# An antibody Fv against aldehyde dehydrogenase

The target is aldehyde dehydrogenase from Aphanothece sacrum.

Target sequence: MAQISNEILITILTIYRQLLELINEAKATESQILEQFGETEITLIVLEELQNIVERMRNSYSRLNTLLLRIAEAQPIADAATLELLIKSIEQAQGNLASSLATIQESKRDTGLL

Starting Fv, numbered sequentially along each chain: VH: EVQLVESGGGLIQPGGSLRLSCAASGLTFSKSSMSWVRQAPGKGLEWVSVILRRGTTLYADSVKGRFTISRDNSKNTLYLQMNSLRAEDTAVYYCARTDRGLSSWGQGTLVTVSS VL: DIQMTQSPSSLSASVGDRVTITCQASQDILRFLNWYQQKPGKAPKLLIYDAKKLETGVPSRFSGSGSGTDFTFTISSLQPEDIATYYCQQRIGSPSTFGQGTRLEIK

In silico complex, binder last:
Amino acid sequence: MAQISNEILITILTIYRQLLELINEAKATESQILEQFGETEITLIVLEELQNIVERMRNSYSRLNTLLLRIAEAQPIADAATLELLIKSIEQAQGNLASSLATIQESKRDTGLL
Amino acid sequence: EVQLVESGGGLIQPGGSLRLSCAASGLTFSKSSMSWVRQAPGKGLEWVSVILRRGTTLYADSVKGRFTISRDNSKNTLYLQMNSLRAEDTAVYYCARTDRGLSSWGQGTLVTVSS
Amino acid sequence: DIQMTQSPSSLSASVGDRVTITCQASQDILRFLNWYQQKPGKAPKLLIYDAKKLETGVPSRFSGSGSGTDFTFTISSLQPEDIATYYCQQRIGSPSTFGQGTRLEIK
Repeated sequence: MAQISNEILITILTIYRQLLELINEAKATESQILEQFGETEITLIVLEELQNIVERMRNSYSRLNTLLLRIAEAQPIADAATLELLIKSIEQAQGNLASSLATIQESKRDTGLL
Repeated sequence: EVQLVESGGGLIQPGGSLRLSCAASGLTFSKSSMSWVRQAPGKGLEWVSVILRRGTTLYADSVKGRFTISRDNSKNTLYLQMNSLRAEDTAVYYCARTDRGLSSWGQGTLVTVSS
Repeated sequence: DIQMTQSPSSLSASVGDRVTITCQASQDILRFLNWYQQKPGKAPKLLIYDAKKLETGVPSRFSGSGSGTDFTFTISSLQPEDIATYYCQQRIGSPSTFGQGTRLEIK
């Protein structure tokens, strides 16, 4: 952890919270659509989109967690390539969060849940 | 450009079976949902079935139990297996890509069920 | 099944006229209503999706409006190439269903 500033660590933990919150929102939206409309031509398509978002959020979480653990385990310190990959993975996760939030909100508007 | 080409239509007696094919090009077939829609001669459109990219299917009640939609992603081909055919199944059968709507259509293939 | 009723069943209009076709659903379908054009001897073509959204490559004279049970399709200035039958489709009920169609002719 001396290899990662407290500022970067707090950023990653904030991203974890955001990823988990968005997964929960996507799953809640799936449940509401199924409860209200059931399986239909359009709801099956929307449910597949939401499932893809959940997979993407899980993958972002897993990648960040793997890199963070590699840095924590590295001796004497993590190499520069691993640290660069972590920063890139943070940026990718933030982009994925923004785009997935927009898609979830569009799905809720289209189905009358907003 | 998306192109969908149906084949396998023809004349069949009631109770018979046919398999329709839809060859797709100009799209990523494995990531597309696909539908069959039919139109009896001189009549309107009737939705028949959809298959999602992960294989989930849904059918109109009029064909459920008799028709089976399927796909072969390695051949970019959609299928409709039609069993226990009836006179009221006589129609032009269209395949279509399904996303925001039926966004791309084939030219159709005619199925005639007659004694 | 959700019944989709189009009005009128057929209509004649002159080039340049504003044309309006309506579609009524037997129950609330939100915005899950699409419009298709079918020219004689051809497959249908998607014009409008989600009640109001214009498909890419479709001329801007075509438009749609409505939500719930009452929907309107408009051609702002009729062109000779607009001779076709027009269909609405709902996608939120099981099964998905189409209206009976509206046949449009030029006077």

All structures and binding outcomes described here come from computation, not measurement.

## CDR-H2, CDR-L3 and CDR-H1

Trial 1. What does VH Leu58Val, in CDR-H2, do to the starting design?

Prediction: Predicted binding is reduced, so the starting design remains the reference, the best design so far. Leucine rests against target Thr40 and Leu44, whereas valine only grazes Leu44. The salt bridge from VH Arg53 to target Glu48 also disappears. Valine is probably too short to cover this patch.

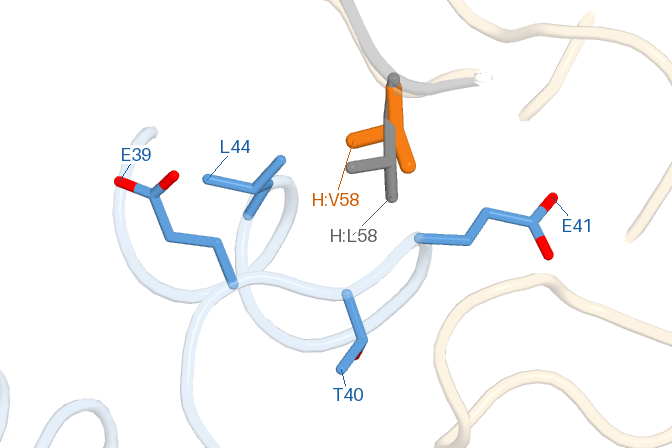
VH Leu58Val near target Thr40 and Leu44, with the old side chain in gray, the new one in orange and target residues in blue. Here and below, any dashes link polar atoms that lie close in one sampled model; the text counts only contacts that most of the models share.

Trial 2. How does VL Arg91Tyr, in CDR-L3, fare?

Prediction: Predicted affinity decreases, and the reference stands. Tyrosine keeps the packing against target Glu41 and Ile42 and the backbone hydrogen bond with Ile42, but lacks arginine's salt bridge to Glu41. VH Arg100 gains contact with target Ile42, while VL Gln89 and Ser96 both lose hydrogen bonds to target Glu41. The rigid ring may disturb the polar groups around that glutamate.

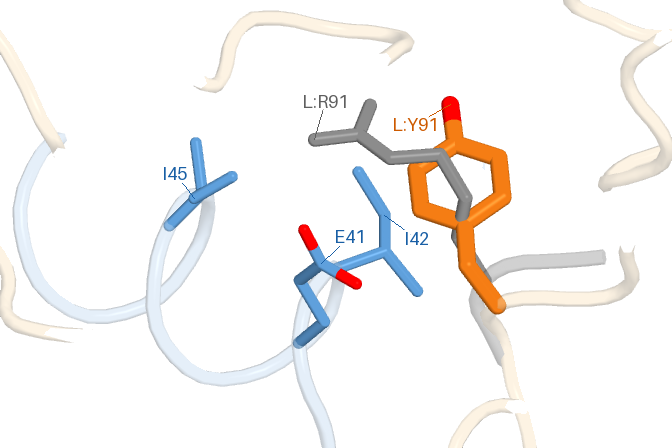
VL Arg91Tyr with target Glu41, Ile42 and Ile45.

Trial 3. What follows from VH Ser35Tyr, in CDR-H1?

Prediction: The predicted loss is large, and serine is retained. The small serine sits at the fringe of target Glu41, and with tyrosine the Fv cannot be placed reliably on the target. There may be no room for a ring here, though no dependable contacts are available to confirm it.

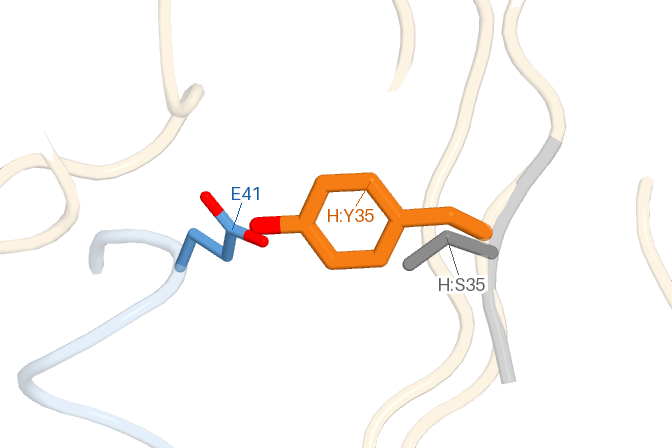
VH Ser35Tyr near target Glu41, with the variant overlaid on the reference pose.

## CDR-L3 beside target Phe37 and Ile42

Trial 4. What is the effect of VL Ile92Phe?

Prediction: Predicted binding is greatly reduced, so the replacement is dropped. Isoleucine lies against both target Phe37 and Ile42. Phenylalanine keeps Phe37 and the backbone hydrogen bond to target Thr40, but loses Ile42. VL Leu30 and Phe32 also lose their packing on target Thr111 and Asp110, respectively, and VL Gln89 loses its bond to target Glu41. Shape seems to matter here as well as hydrophobicity.

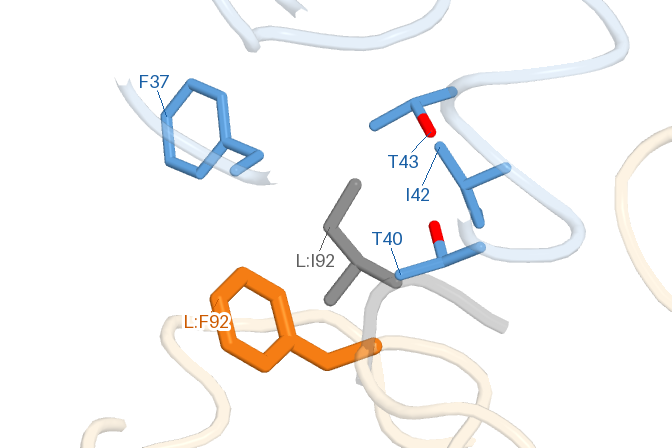
VL Ile92Phe with target Phe37, Thr40 and Ile42.

Trial 5. How does VL Ile92Asn compare with the reference?

Prediction: Predicted affinity decreases sharply, and isoleucine stays. The variant yields no trustworthy bound arrangement. Asparagine is close to isoleucine in size but polar, so it is probably a poor partner for the nonpolar side chains of target Phe37 and Ile42.

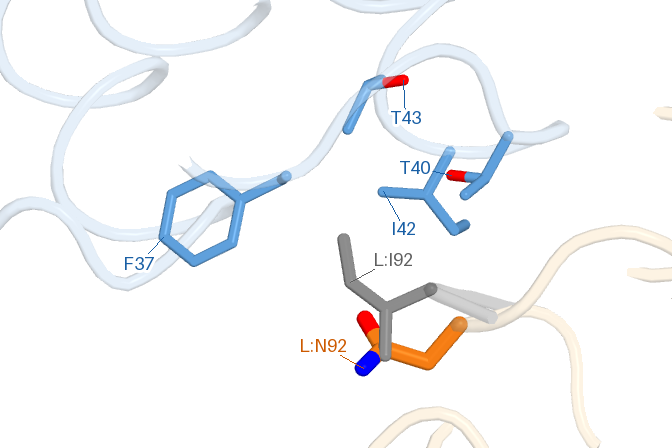
VL Ile92Asn with target Phe37, Thr40 and Ile42.

Trial 6. What happens when VL Arg91Ala and VL Ile92Arg are combined?

Prediction: The pair brings a large predicted loss, and neither is kept. In the reference, these positions together contact target Phe37, Thr40, Glu41 and Ile42, but the variant's placement is uncertain. Alanine removes most of one side chain, and arginine puts a charge where nonpolar packing was. Either or both could be responsible.

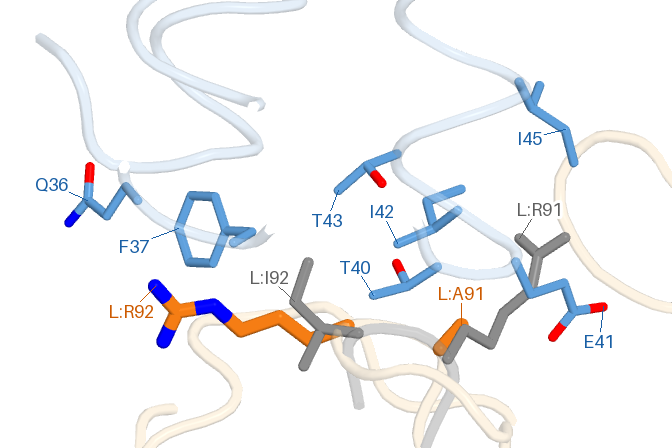
VL Arg91Ala and Ile92Arg overlaid on the reference pose, near target Phe37, Thr40, Glu41 and Ile42.

## CDR-H2 along the target helix

Trial 7. What does VH Leu58His do?

Prediction: Predicted binding is essentially unchanged, and the reference keeps leucine. Histidine preserves the packing on target Thr40 and Leu44 and adds a hydrogen bond to the backbone of target Glu39. VL Arg91 gains a backbone hydrogen bond to target Thr40, while VH Thr56 loses its packing on target Leu44. Histidine appears to have the reach that valine lacks, with the other changes roughly cancelling.

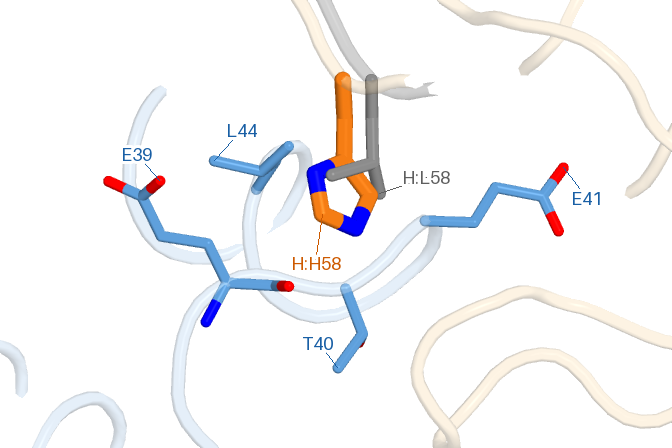
VH Leu58His with target Glu39, Thr40 and Leu44.

Trial 8. How does the design respond to VH Arg53Met?

Prediction: Predicted binding is improved, and this variant becomes the reference. Arginine lies against target Glu48 and forms a salt bridge with it, whereas Met53 engages that glutamate through a backbone hydrogen bond. The contacts do not fully explain the gain. One possibility is that removing a positive charge next to VH Arg54 lets the loop settle more comfortably against the helix.

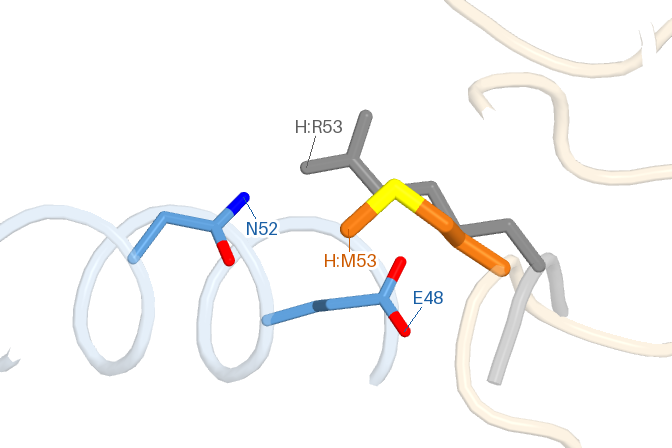
VH Arg53Met with target Glu48 and Asn52.

## The binder loops around target Glu41

Trial 9. What comes of VH Thr98Ile, in CDR-H3?

Prediction: Predicted affinity decreases greatly, so threonine is retained. Both side chains only brush target Glu41 and Ile45, and the differences appear elsewhere. VL Gln89 and Ser96 lose their hydrogen bonds to target Glu41, and VL Arg91 no longer packs against it. Exchanging a hydroxyl for a larger nonpolar group may unsettle the glutamate's surroundings.

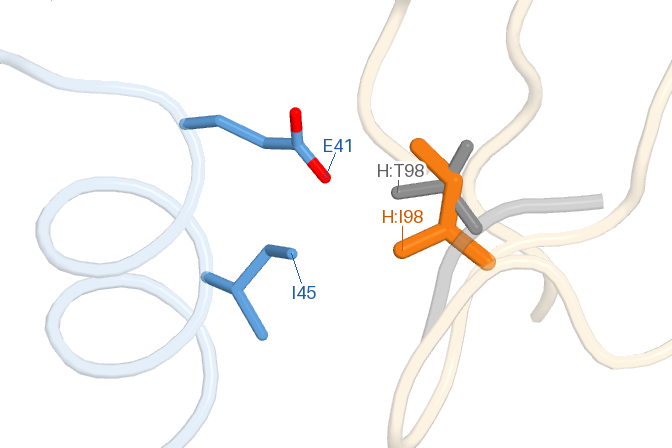
VH Thr98Ile with target Glu41 and Ile45.

Trial 10. How do VH Leu58Phe, in CDR-H2, and VL Ser94Asp, in CDR-L3, fare together?

Prediction: The result is a predicted loss, and both are set aside. Phenylalanine adds target Glu41 to leucine's contacts with Thr40 and Leu44. Serine skims target Glu39 and Thr40, while aspartate makes no lasting contact, perhaps because Glu39 repels it.

Elsewhere, VH Val50 and Leu52 gain packing on target Glu41 and Ile45, respectively, and VH Arg100 gains a salt bridge to target Glu49. However, target Glu48 loses its packing with VH Leu52 and its backbone hydrogen bonds from VH Met53 and Arg54. These losses may outweigh the additions, but neither replacement can be singled out.

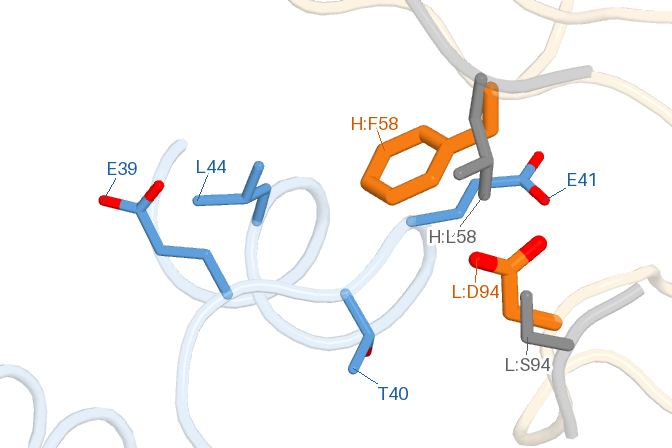
VH Leu58Phe and VL Ser94Asp near target Glu39, Thr40, Glu41 and Leu44, with the old binder overlaid on the new pose.

Trial 11. What results from VH Asp99Pro, in CDR-H3, with VL Ser96Val, in CDR-L3?

Prediction: Predicted binding is strongly reduced, leaving the reference as it is. Aspartate has a marginal contact with target Ile45, and proline has none that persists. Valine still sits against target Glu41 but cannot supply serine's hydrogen bond. That glutamate gains contact with VH Val50, yet loses its bond from VL Gln89 and its packing with VL Arg91. The missing hydroxyl is a plausible cause, although proline could also distort CDR-H3.

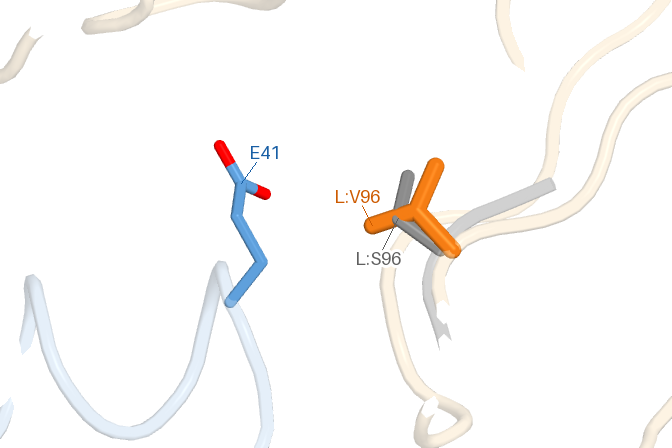
VL Ser96Val with target Glu41.

Trial 12. What does VL Ile92Phe do now that the reference carries VH Met53?

Prediction: It again gives a large predicted loss and is discarded. Phenylalanine holds on to target Phe37 and Thr40 but gives up Ile42. VL Leu30 loses its packing on target Thr111, and VL Gln89 and Ser96 lose their bonds to target Glu41. The repeat supports the idea that the ring fits poorly and shifts neighbouring contacts.

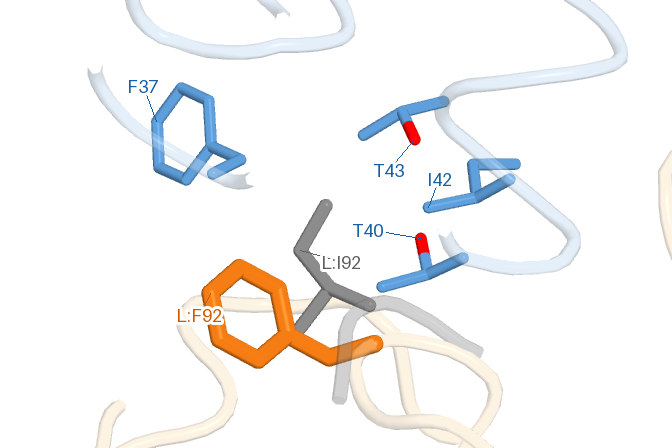
VL Ile92Phe with target Phe37, Thr40, Ile42 and Thr43.

Trial 13. What is the effect of VL Arg91Met, in CDR-L3?

Prediction: Predicted affinity increases, making this the new reference. Methionine gives up the salt bridge to target Glu41 but keeps the packing on Glu41 and Ile42 and the backbone hydrogen bonds with Thr40 and Ile42. Target Glu41 loses its bond from VL Gln89, while gaining hydrogen bonds from VH Ser35 and framework VH Trp47, plus contact with VH Val50.

Tyrosine also removes the charge at VL position 91, but brings the glutamate no new hydrogen bonds. Slender, flexible methionine may allow it to reach other partners.

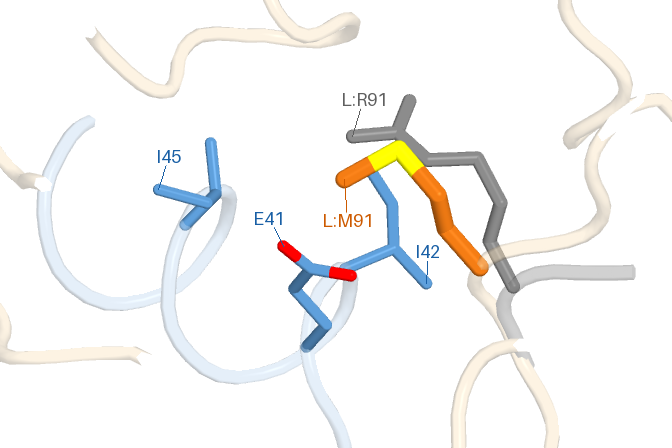
VL Arg91Met with target Glu41, Ile42 and Ile45.

## Around target Ile45 and Asp110

Trial 14. What happens with VH Val50Ile, in CDR-H2, and VL Arg31Ile, in CDR-L1?

Prediction: The pair gives a predicted gain, and both enter the reference. At VH position 50, packing moves from target Glu41 to Ile45, a natural partner for a hydrocarbon side chain. VL Ile31 rests on target Asp110, whereas arginine makes no stable contact. VH Thr98 stops packing against target Glu41. Closer fit at either site could explain the gain, since neither replacement is tested alone.

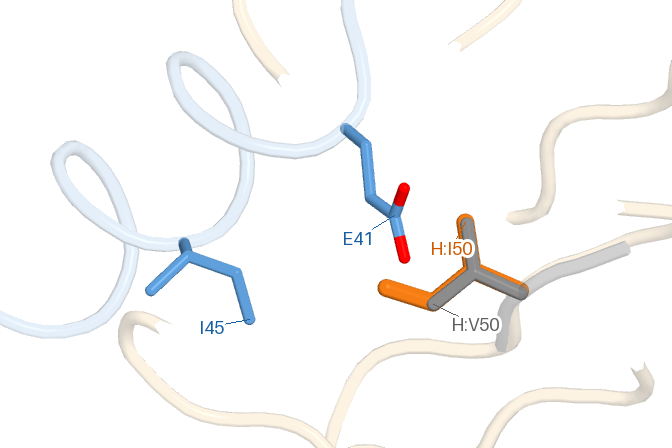
VH Val50Ile with target Glu41 and Ile45.

Trial 15. How does VH Thr98Lys, in CDR-H3, fare?

Prediction: Predicted affinity decreases steeply, and threonine stays. In the reference it lies against target Ile45, while the lysine variant has no reliably modelled complex. A positive charge might seem suited to nearby target Glu41, but the results with both isoleucine and lysine suggest that space here is tight.

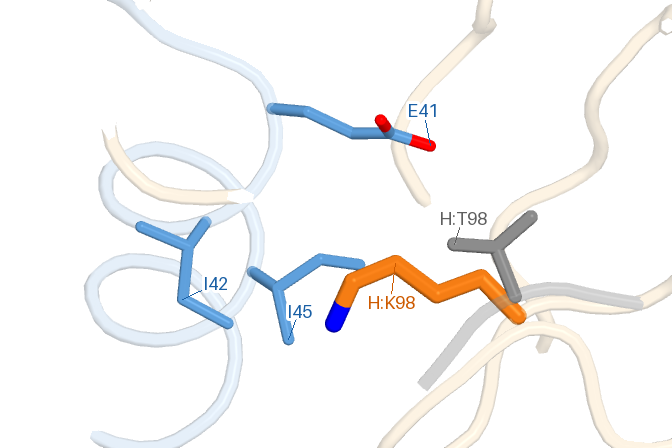
VH Thr98Lys overlaid on the reference pose, near target Glu41, Ile42 and Ile45.

Trial 16. What follows from VH Asp99Leu, also in CDR-H3?

Prediction: Predicted binding is about the same, so the reference keeps aspartate. Each side chain only grazes target Ile45. Leucine apparently comes too little into contact for its hydrophobicity to help.

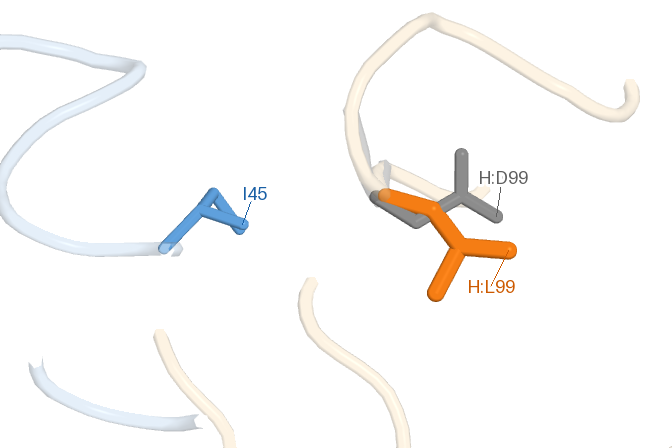
VH Asp99Leu with target Ile45.

## The whole interface

The best design is that of trial 14, carrying VH Val50Ile, VH Arg53Met, VL Arg31Ile and VL Arg91Met. Its predicted binding is greatly improved over the start, and its interface is modelled with confidence.

Final Fv: VH: EVQLVESGGGLIQPGGSLRLSCAASGLTFSKSSMSWVRQAPGKGLEWVSIILMRGTTLYADSVKGRFTISRDNSKNTLYLQMNSLRAEDTAVYYCARTDRGLSSWGQGTLVTVSS VL: DIQMTQSPSSLSASVGDRVTITCQASQDILIFLNWYQQKPGKAPKLLIYDAKKLETGVPSRFSGSGSGTDFTFTISSLQPEDIATYYCQQMIGSPSTFGQGTRLEIK

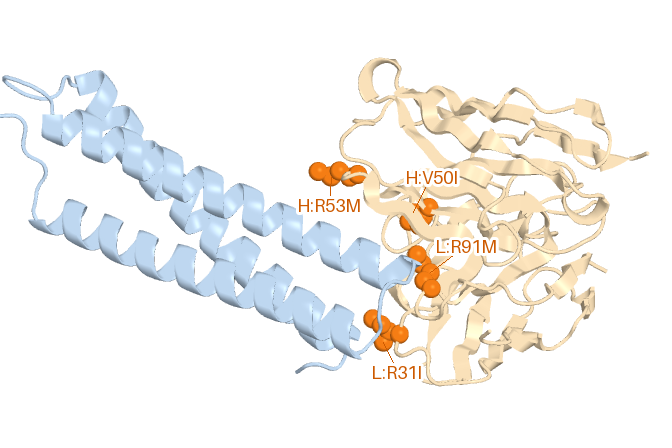
The final complex, with the target in pale blue, the binder in pale orange and side chains that differ from the start as orange spheres.

In VL, the predictions favor nonpolar side chains without rings at two CDR-L3 positions: flexible Met91 against target Glu41 and Ile42, and branched Ile92 across target Phe37 and Ile42. VL Leu30, Ile31 and Phe32 extend this packing to target Asp110 and Thr111. Target Glu41 appears to want neutral hydrogen-bond donors, here VL Ser96 and VH Trp47, with small polar neighbours at VH positions 35 and 98.

In VH, the favored design covers target Leu44 and Ile45 with Ile50, Leu52 and Leu58, and histidine serves about as well at position 58. Salt bridges remain from VH Arg54 to target Glu48 and Glu55, from VH Arg100 to target Glu49 and Asp110, and from VL Lys53 to target Glu106. Despite this acidic surface, the predictions prefer methionine to arginine at VH position 53 and VL position 91.

The predictions argue against bulky side chains at VH positions 35 and 98, a short one at VH position 58, tyrosine at VL position 91, and aromatic or polar residues at VL position 92. They also disfavor changes that take hydrogen bonds from target Glu41 without supplying new ones.